The target was the O-linked GlcNAc transferase of Brachyspira, possibly a single domain of it.

Target sequence: MISEENKYFYSALSNIQNKKYDEAIGDLLKVIEIDNDNLDAYHNLARVYYEIKDYDKAIETYNKSIEIYPHDSDTYYYRAEVYMAKKDYDKAIEDLEKAIVKNKAYSDAYYLMSVAYRKKRNIKKLLNI

Starting nanobody, numbered sequentially along the chain: QVQLVESGGGLVQAGDSLRLSCAASGRSSNAVAMGWFRQALGKEREFVAVIELESDSTYYTDSVKGRFTISRDNAKNTVYLQMNSLKPEDTAVYYCARIEMVRLSSGTYQLKDFYWGQGTQVTVSS

Computed backbone of the complex, before any changes:
């Protein structure tokens, strides 16, 4: 049986590539409407929200992905990137620790966590604490 | 660099058939799909058809269902678009695409890169 959502999914990928982000969001929401557990759609939608700097919607979208499948180390890594962009370094470190627990060889997660700790240290220096 | 070379475009009359070909150079473990997109004059590039390289599953935009067929050769480095019952509204530059995705640990796909060919013109006169 031909899956109706995949035409919207591939349309969304084309729109992402062409930086037609509003159209990509519309397409990905149609995929989710058809299959509300579609992890491909949630992950690409969250990346689009991140690209347009709607960090609250990016976090909300990653939260839904985690609700569906809580064991994906990459989802925690990408949500941490959003927290980094929001300068919420404590929440970023929390997610990076979860990513590392699920994948102890996750070199990008270790690197981003070192960046987060450095950012926290610089904030403490500025506040003289 | 990935190179995609399209061929098979031309000028035809409504109701005619054309077969487009796209030869891809280089293979990548990240390539999950190849497909065809089109851009009519004054319009944005739109999805036409895609074939998934692992499953051979095919998907089409509604306006071409039943008229167009995407396929590939056994080596999986050439993709074809058989276009039957062509209509004037099918007139466009047709672009081959190679879609590369990262496979996350859940099995989820996230877009990595999207490679385009240079395009081949299809013109359907009434």
């Amino acid at each position: 049986m031909i899956s109706e959502e995949n035409k919207y999914f591939y349309s969304a990928l084309s729109n992402i590539q062409n930086k037609k982000y509003d159209e990509a969001i519309g397409d990905l929401l149609k995929v989710i409407e058809i299959d509300n557990d579609n992890l491909d759609a949630y992950h690409n939608l969250a990346r689009v929200y991140y690209e347009i700097k709607d960090y609250d919607k990016a976090i909300e979208t990653y939260n839904k992905s985690i609700e569906i499948y809580p064991h994906d180390s990459d989802t925690y890594y990408y949500r941490a990137e959003v927290y980094m962009a929001k300068k919420d370094y404590d929440k970023a470190i929390e997610d990076l620790e979860k990513a590392i627990v699920k994948n102890k060889a996750y070199s990008d997660a270790y690197y981003l966590m070192s960046v987060a700790y450095r950012k926290k240290r610089n904030i403490k220096k500025l506040l003289n604490i | 660099q990935v190179q995609l070379v399209e061929s098979g475009g031309g000028l035809v009359q409504a109701g005619d058939s054309l077969r487009l070909s796209c030869a891809a150079s280089g293979r990548s473990s990240n390539a999950v799909a190849m497909g065809w997109f089109r851009q009519a004059l004054g319009k944005e590039r739109e999805f036409v058809a895609v074939i998934e390289l692992e499953s051979d599953s095919t998907y089409y935009t509604d306006s071409v269902k039943g008229r167009f067929t995407i396929s590939r050769d056994n080596a999986k480095n050439t993709v074809y678009l058989q276009m039957n019952s062509l209509k004037p509204e099918d007139t466009a530059v047709y672009y081959c695409a190679r879609i590369e995705m990262v496979r996350l640990s859940s099995g989820t796909y996230q877009l990595k890169d999207f490679y385009w060919g240079q395009g081949t013109q299809v013109t359907v006169s009434s």

All structures and outcomes described here were computed, and none has been tested by experiment.

## Mutant 1: Q110I

Q110I was a large predicted gain for binding. In the binder's CDR3 loop, Gln110 had rested against Arg47 and Tyr78 of the target. Isoleucine kept the contact with Tyr78 and exchanged Arg47 for His43. Its branched hydrocarbon probably fitted these rings better than glutamine's polar amide had fitted the site. This mutant became the parent sequence.

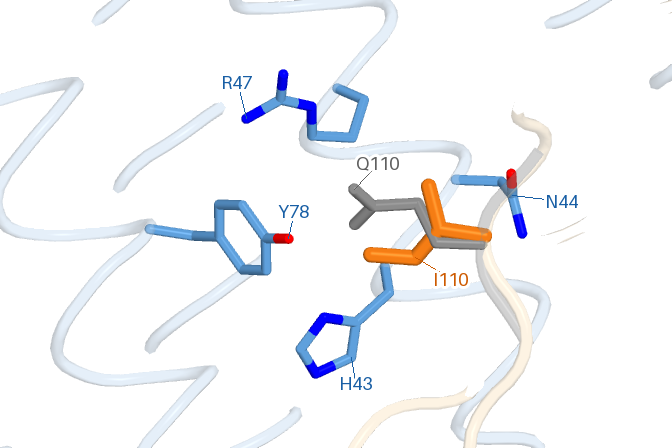
Q110I near His43, Asn44, Arg47 and Tyr78, with the old side chain in gray, the new one in orange and target residues in blue. Dashes in these pictures mark polar contacts in a single prediction; the text goes by what most predictions agree on, which may be fewer bonds.

## Mutant 2: D113R

Per the model, D113R probably impaired recognition of the target severely. Aspartate and arginine at this CDR3 position both only grazed the target's Gln17, so the contacts did not explain the loss. Reversing the charge may have disturbed the loop itself. Asp113 was kept.

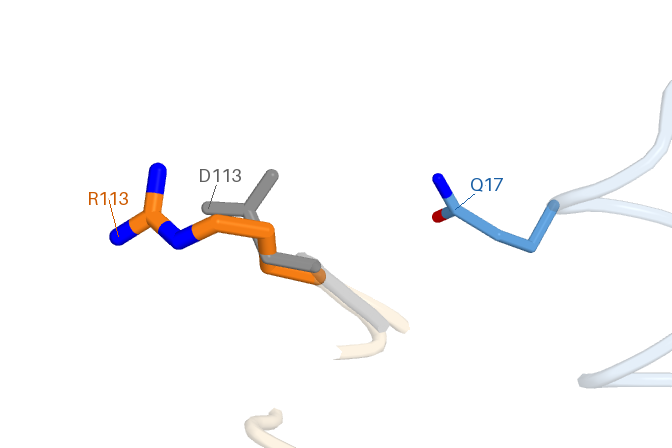
D113R beside the target's Gln17.

## Mutant 3: V32R/M101Q/S105W

V32R/M101Q/S105W fell far below the parent sequence in predicted binding and was discarded. No reliable bound arrangement emerged. In the parent, Val32 of CDR1 had made no lasting contact, while in CDR3 Met101 lay against the target's Phe9 and Leu13, and Ser105 hydrogen-bonded to its Asp72 and Asp74. Tryptophan could hardly have copied that small hydroxyl, but blame could not be assigned to one change.

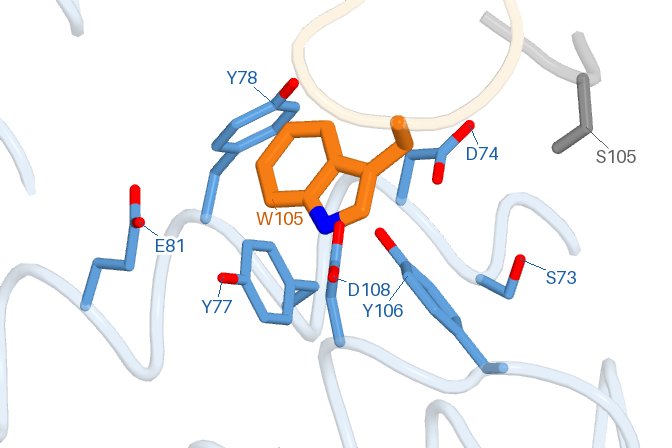
S105W laid onto the earlier design's pose, near target residues including Ser73, Asp74, Tyr77 and Tyr78.

## Mutant 4: E52Y

E52Y brought a large gain in computed binding and gave the new parent sequence. Glu52 of CDR2 had both leaned on the target's Tyr10 and hydrogen-bonded to it. Tyrosine kept the hydrogen bond, perhaps with a smaller cost for shedding water than a carboxylate would pay.

The surroundings shifted too. In the binder's framework, Phe37 reached the target's Tyr10, Phe47 reached Asn6, and Asp62 formed a hydrogen bond to Ser3. The binder's Ala33 left Tyr10, its Met101 left Phe9, and its Glu44 lost a salt bridge to Lys20. The benefit may therefore have come partly from a reseating of the whole binder.

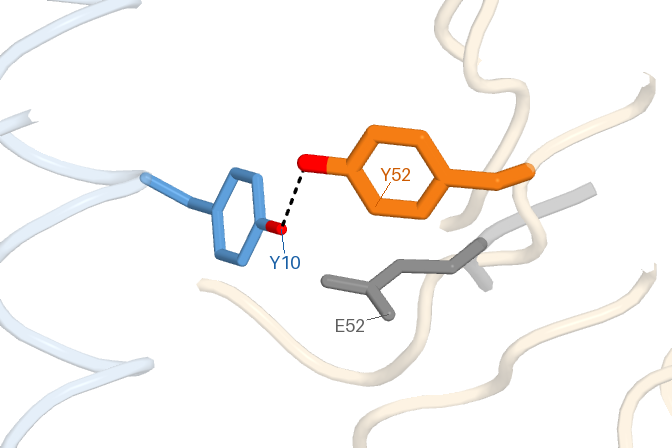
E52Y beside the target's Tyr10.

## Mutant 5: D56G/V102L/Y109L

In the model, D56G/V102L/Y109L probably enhanced recognition, and all three changes passed into the parent sequence. Position 56 of CDR2 had no steady contact before or after. In CDR3, Leu102 just brushed the target's Tyr78, where valine had made no lasting contact. Leu109 kept the main-chain hydrogen bonds to the target's Asp40 and Asn44, which evidently did not need a tyrosine ring. Elsewhere the binder's Lys65 and Thr108 stopped resting on Ser3 and Asp40, respectively. These contacts neither explained the gain nor singled out its source.

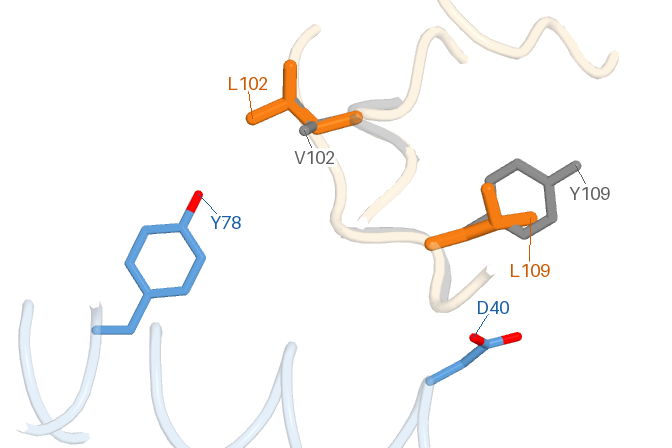
Y109L and V102L with the target's Asp40 and Tyr78.

## Mutant 6: I99F/S105A/L111F

Set against the parent sequence, I99F/S105A/L111F did far worse in predicted binding and was dropped. The model could not place it with confidence. All three CDR3 positions had engaged the target: Ile99 against Tyr10, Ser105 through hydrogen bonds to Asp72 and Asp74, and Leu111 against Leu13 and Ile16. Alanine removed a hydroxyl and the phenylalanines added bulk, either of which might have spoiled the fit.

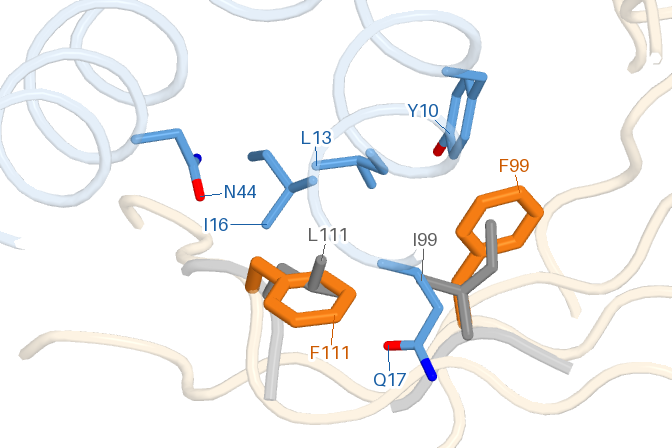
L111F and I99F among the target's Tyr10, Leu13, Ile16, Gln17 and Asn44.

## Mutant 7: I110R

I110R was predicted to be binding-neutral. Arginine gave up isoleucine's contact with the target's His43, but lay along Arg47 and Tyr78 and hydrogen-bonded to Tyr62. The binder's Ser105 also gained a hydrogen bond to the main chain of the target's Ser73. A long side chain with a polar tip apparently made up for the lost packing, even beside another positive charge. The parent sequence kept Ile110.

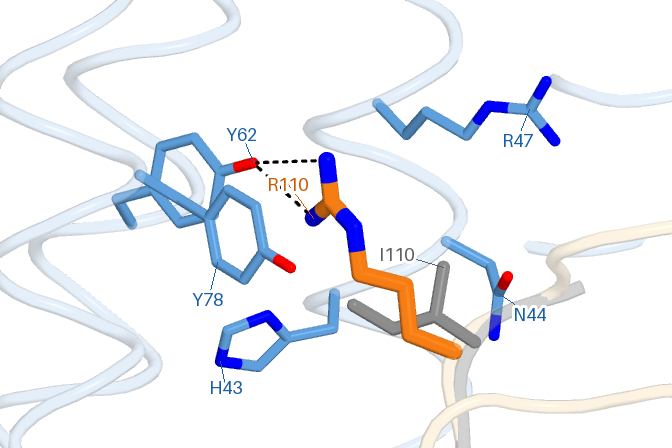
I110R with the target's His43, Asn44, Arg47, Tyr62 and Tyr78.

## Mutant 8: L104I

According to the model, L104I probably left recognition intact. Like leucine, isoleucine at this CDR3 position nestled against the target's His43, Asp74 and Tyr78, and the neighboring Ser105 added a hydrogen bond to Asp74. The site seemed indifferent to where an aliphatic side chain of this size branched. Leu104 stayed.

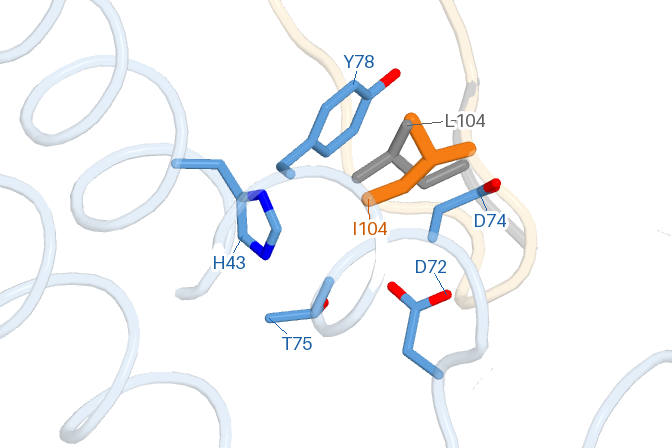
L104I among the target's His43, Asp72, Asp74, Thr75 and Tyr78.

## Mutant 9: Y52F/L104K/S106G

Y52F/L104K/S106G greatly underperformed the parent sequence in computed binding and was not retained. No dependable complex was obtained. Phenylalanine lacked the hydroxyl with which Tyr52 could bond to the target's Tyr10, and lysine put a charge where Leu104 had packed. Glycine removed the CDR3 serine side chain that had touched the target's Tyr69 and hydrogen-bonded to Asp72. Their separate costs remained unknown.

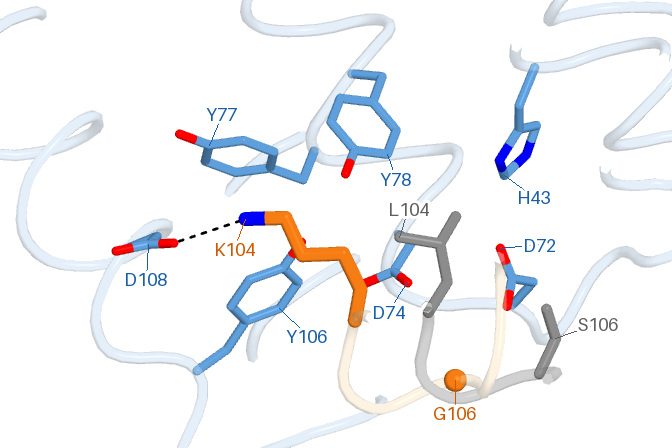
L104K and S106G near target residues including His43, Asp72, Asp74 and Tyr78.

## Mutant 10: I99R/L104S/L111S

I99R/L104S/L111S was a large predicted loss for binding and was rejected. Its position on the target was uncertain. The changes replaced aliphatic side chains that had covered the target's Tyr10, its His43 and Tyr78, and its Leu13 and Ile16, respectively. A charged residue and small hydroxyls were probably poor substitutes for this nonpolar surface, although none was tested alone.

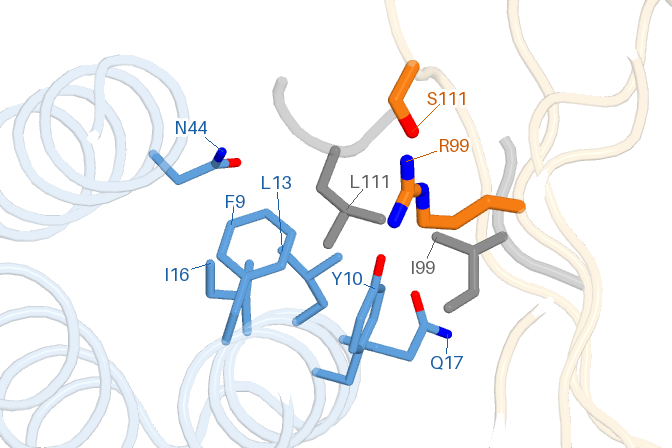
L111S and I99R laid onto the earlier design's pose, near target residues including Tyr10, Leu13, Ile16 and Asn44.

## Mutant 11: Y59W

By the model's account, Y59W probably impaired recognition. Tryptophan at this CDR2 position rested on the target's Asn6, as tyrosine had. The binder's Phe47, however, lost its own contact with Asn6, while Ile110 gained one with Asn44. The larger ring may have nudged the framework away from the target helix. Tyr59 was retained.

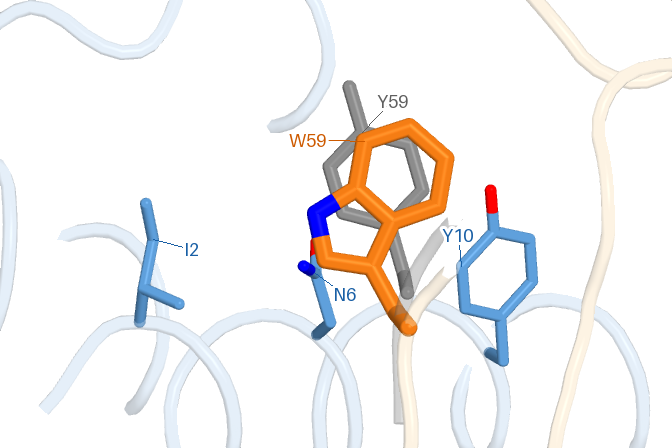
Y59W near the target's Ile2, Asn6 and Tyr10.

## Mutant 12: Y59T/I99L/I110M

Y59T/I99L/I110M trailed the parent sequence by a wide margin in predicted binding and was set aside. Thr59 touched the target's Tyr10 as well as Asn6, Leu99 stayed on Tyr10, and Met110 added Arg47 to His43 and Tyr78. The binder's Phe47 again lost Asn6. The contacts offered little to explain so large a decline, and showed that touching more residues need not mean a better fit.

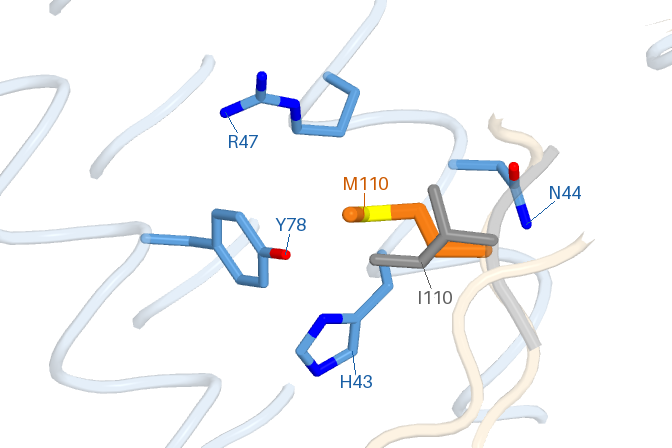
I110M with the target's His43, Asn44, Arg47 and Tyr78.

## Mutant 13: L104F

L104F was a loss for modelled binding, so the parent sequence kept leucine. Phenylalanine retained the contacts with the target's His43, Asp74 and Tyr78 and extended to Asp72. Since isoleucine had been tolerated, the rigid ring was probably too large or too flat for the site, and it brought nonpolar bulk up to another carboxylate.

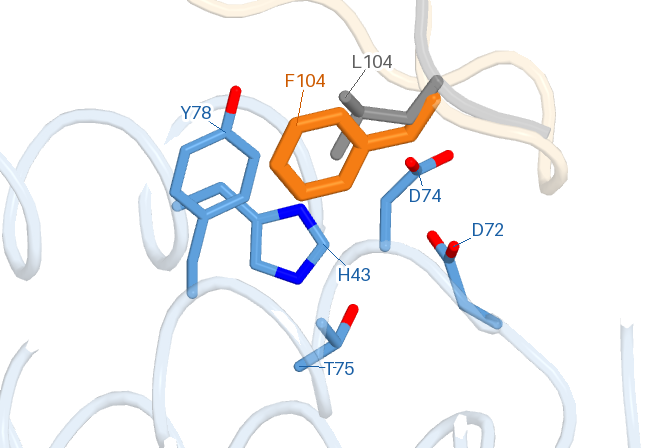
L104F among the target's His43, Asp72, Asp74, Thr75 and Tyr78.

## Mutant 14: Y52N/L109Y/L111F

The model indicated that Y52N/L109Y/L111F probably weakened recognition greatly, and it was not carried forward. The shorter Asn52 lost the hydrogen bond to the target's Tyr10. The restored Tyr109 kept its main-chain bonds and leaned on the target's Asp40, while Phe111 spread beyond Leu13 and Ile16 onto Gln17.

The binder's Phe114 lost its main-chain hydrogen bond to Gln17, possibly through crowding by the new ring. Its Phe47 also left Asn6, and its Asp62 came near the target's like-charged Glu4. Any of these effects could have contributed.

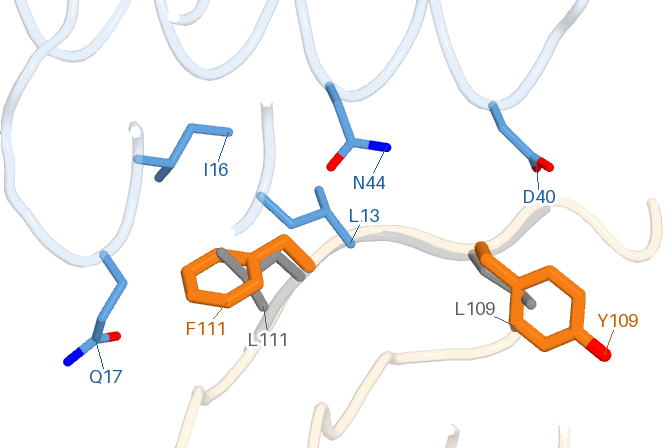
L111F and L109Y with the target's Leu13, Ile16, Gln17, Asp40 and Asn44.

## Mutant 15: I110T

I110T underperformed the parent sequence in predicted binding. Threonine lost isoleucine's packing against the target's His43 and Tyr78 and only skimmed Asn44 and Arg47. Although branched like isoleucine, it was probably too short to reach Tyr78, which both isoleucine and arginine had done. Ile110 remained.

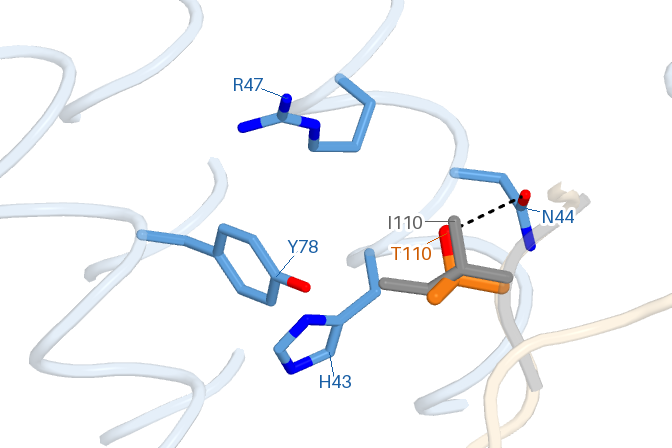
I110T with the target's His43, Asn44, Arg47 and Tyr78.

## Mutant 16: M101A

M101A was a large loss for computed binding and was not adopted. The mutant could not be placed reliably, although Met101 had only lightly touched the target's Leu13 in the parent sequence. So slight a contact did not account for the result. Methionine may instead have supported the shape of CDR3.

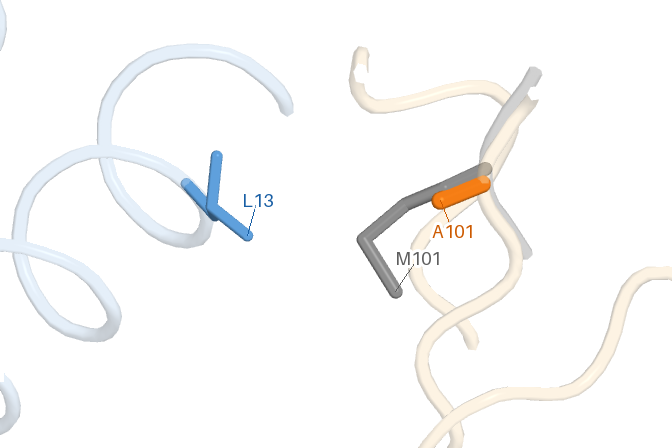
M101A beside the target's Leu13.

## The final design

The best design was mutant 5, which carried E52Y/D56G/V102L/Y109L/Q110I. Its modelled interface was confident, and its predicted binding was far better than that of the starting nanobody.

Final sequence: QVQLVESGGGLVQAGDSLRLSCAASGRSSNAVAMGWFRQALGKEREFVAVIYLESGSTYYTDSVKGRFTISRDNAKNTVYLQMNSLKPEDTAVYYCARIEMLRLSSGTLILKDFYWGQGTQVTVSS

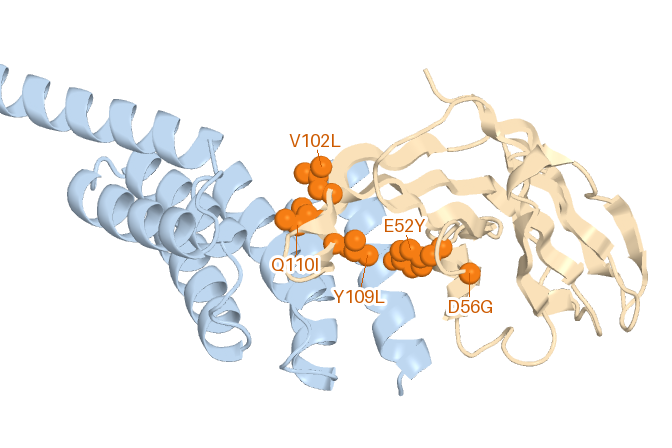
The final complex, with the target in pale blue, the binder in pale orange and the changed side chains as orange spheres.

## What the target preferred

The predictions favored a binder that surrounded the target's Tyr10 with Phe37, Phe47, Val50 and Ile99 and hydrogen-bonded to it through Tyr52. Nearby, the binder's Tyr59 suited Asn6 better than tryptophan did. Its Leu111 and Phe114 covered the target's Leu13, Ser14, Ile16 and Gln17.

At the target's His43 and Tyr78, the predictions favored leucine or isoleucine at binder position 104. Position 110 did best with isoleucine or arginine, both of which reached Tyr78. The binder's Ser105 and Ser106 offered small hydroxyls to the target's Asp72, and the CDR3 main chain bonded to Gln17, Asp40, Asn44 and Asp74. These serines, like Ile99 and Leu111, were altered only in combination, so their individual importance was inferred.

The predictions disfavored larger rings at binder positions 59 and 104, glutamine or threonine at 110, arginine in place of Asp113, and alanine in place of Met101. The last two results suggested that even CDR3 residues with little direct contact were worth preserving.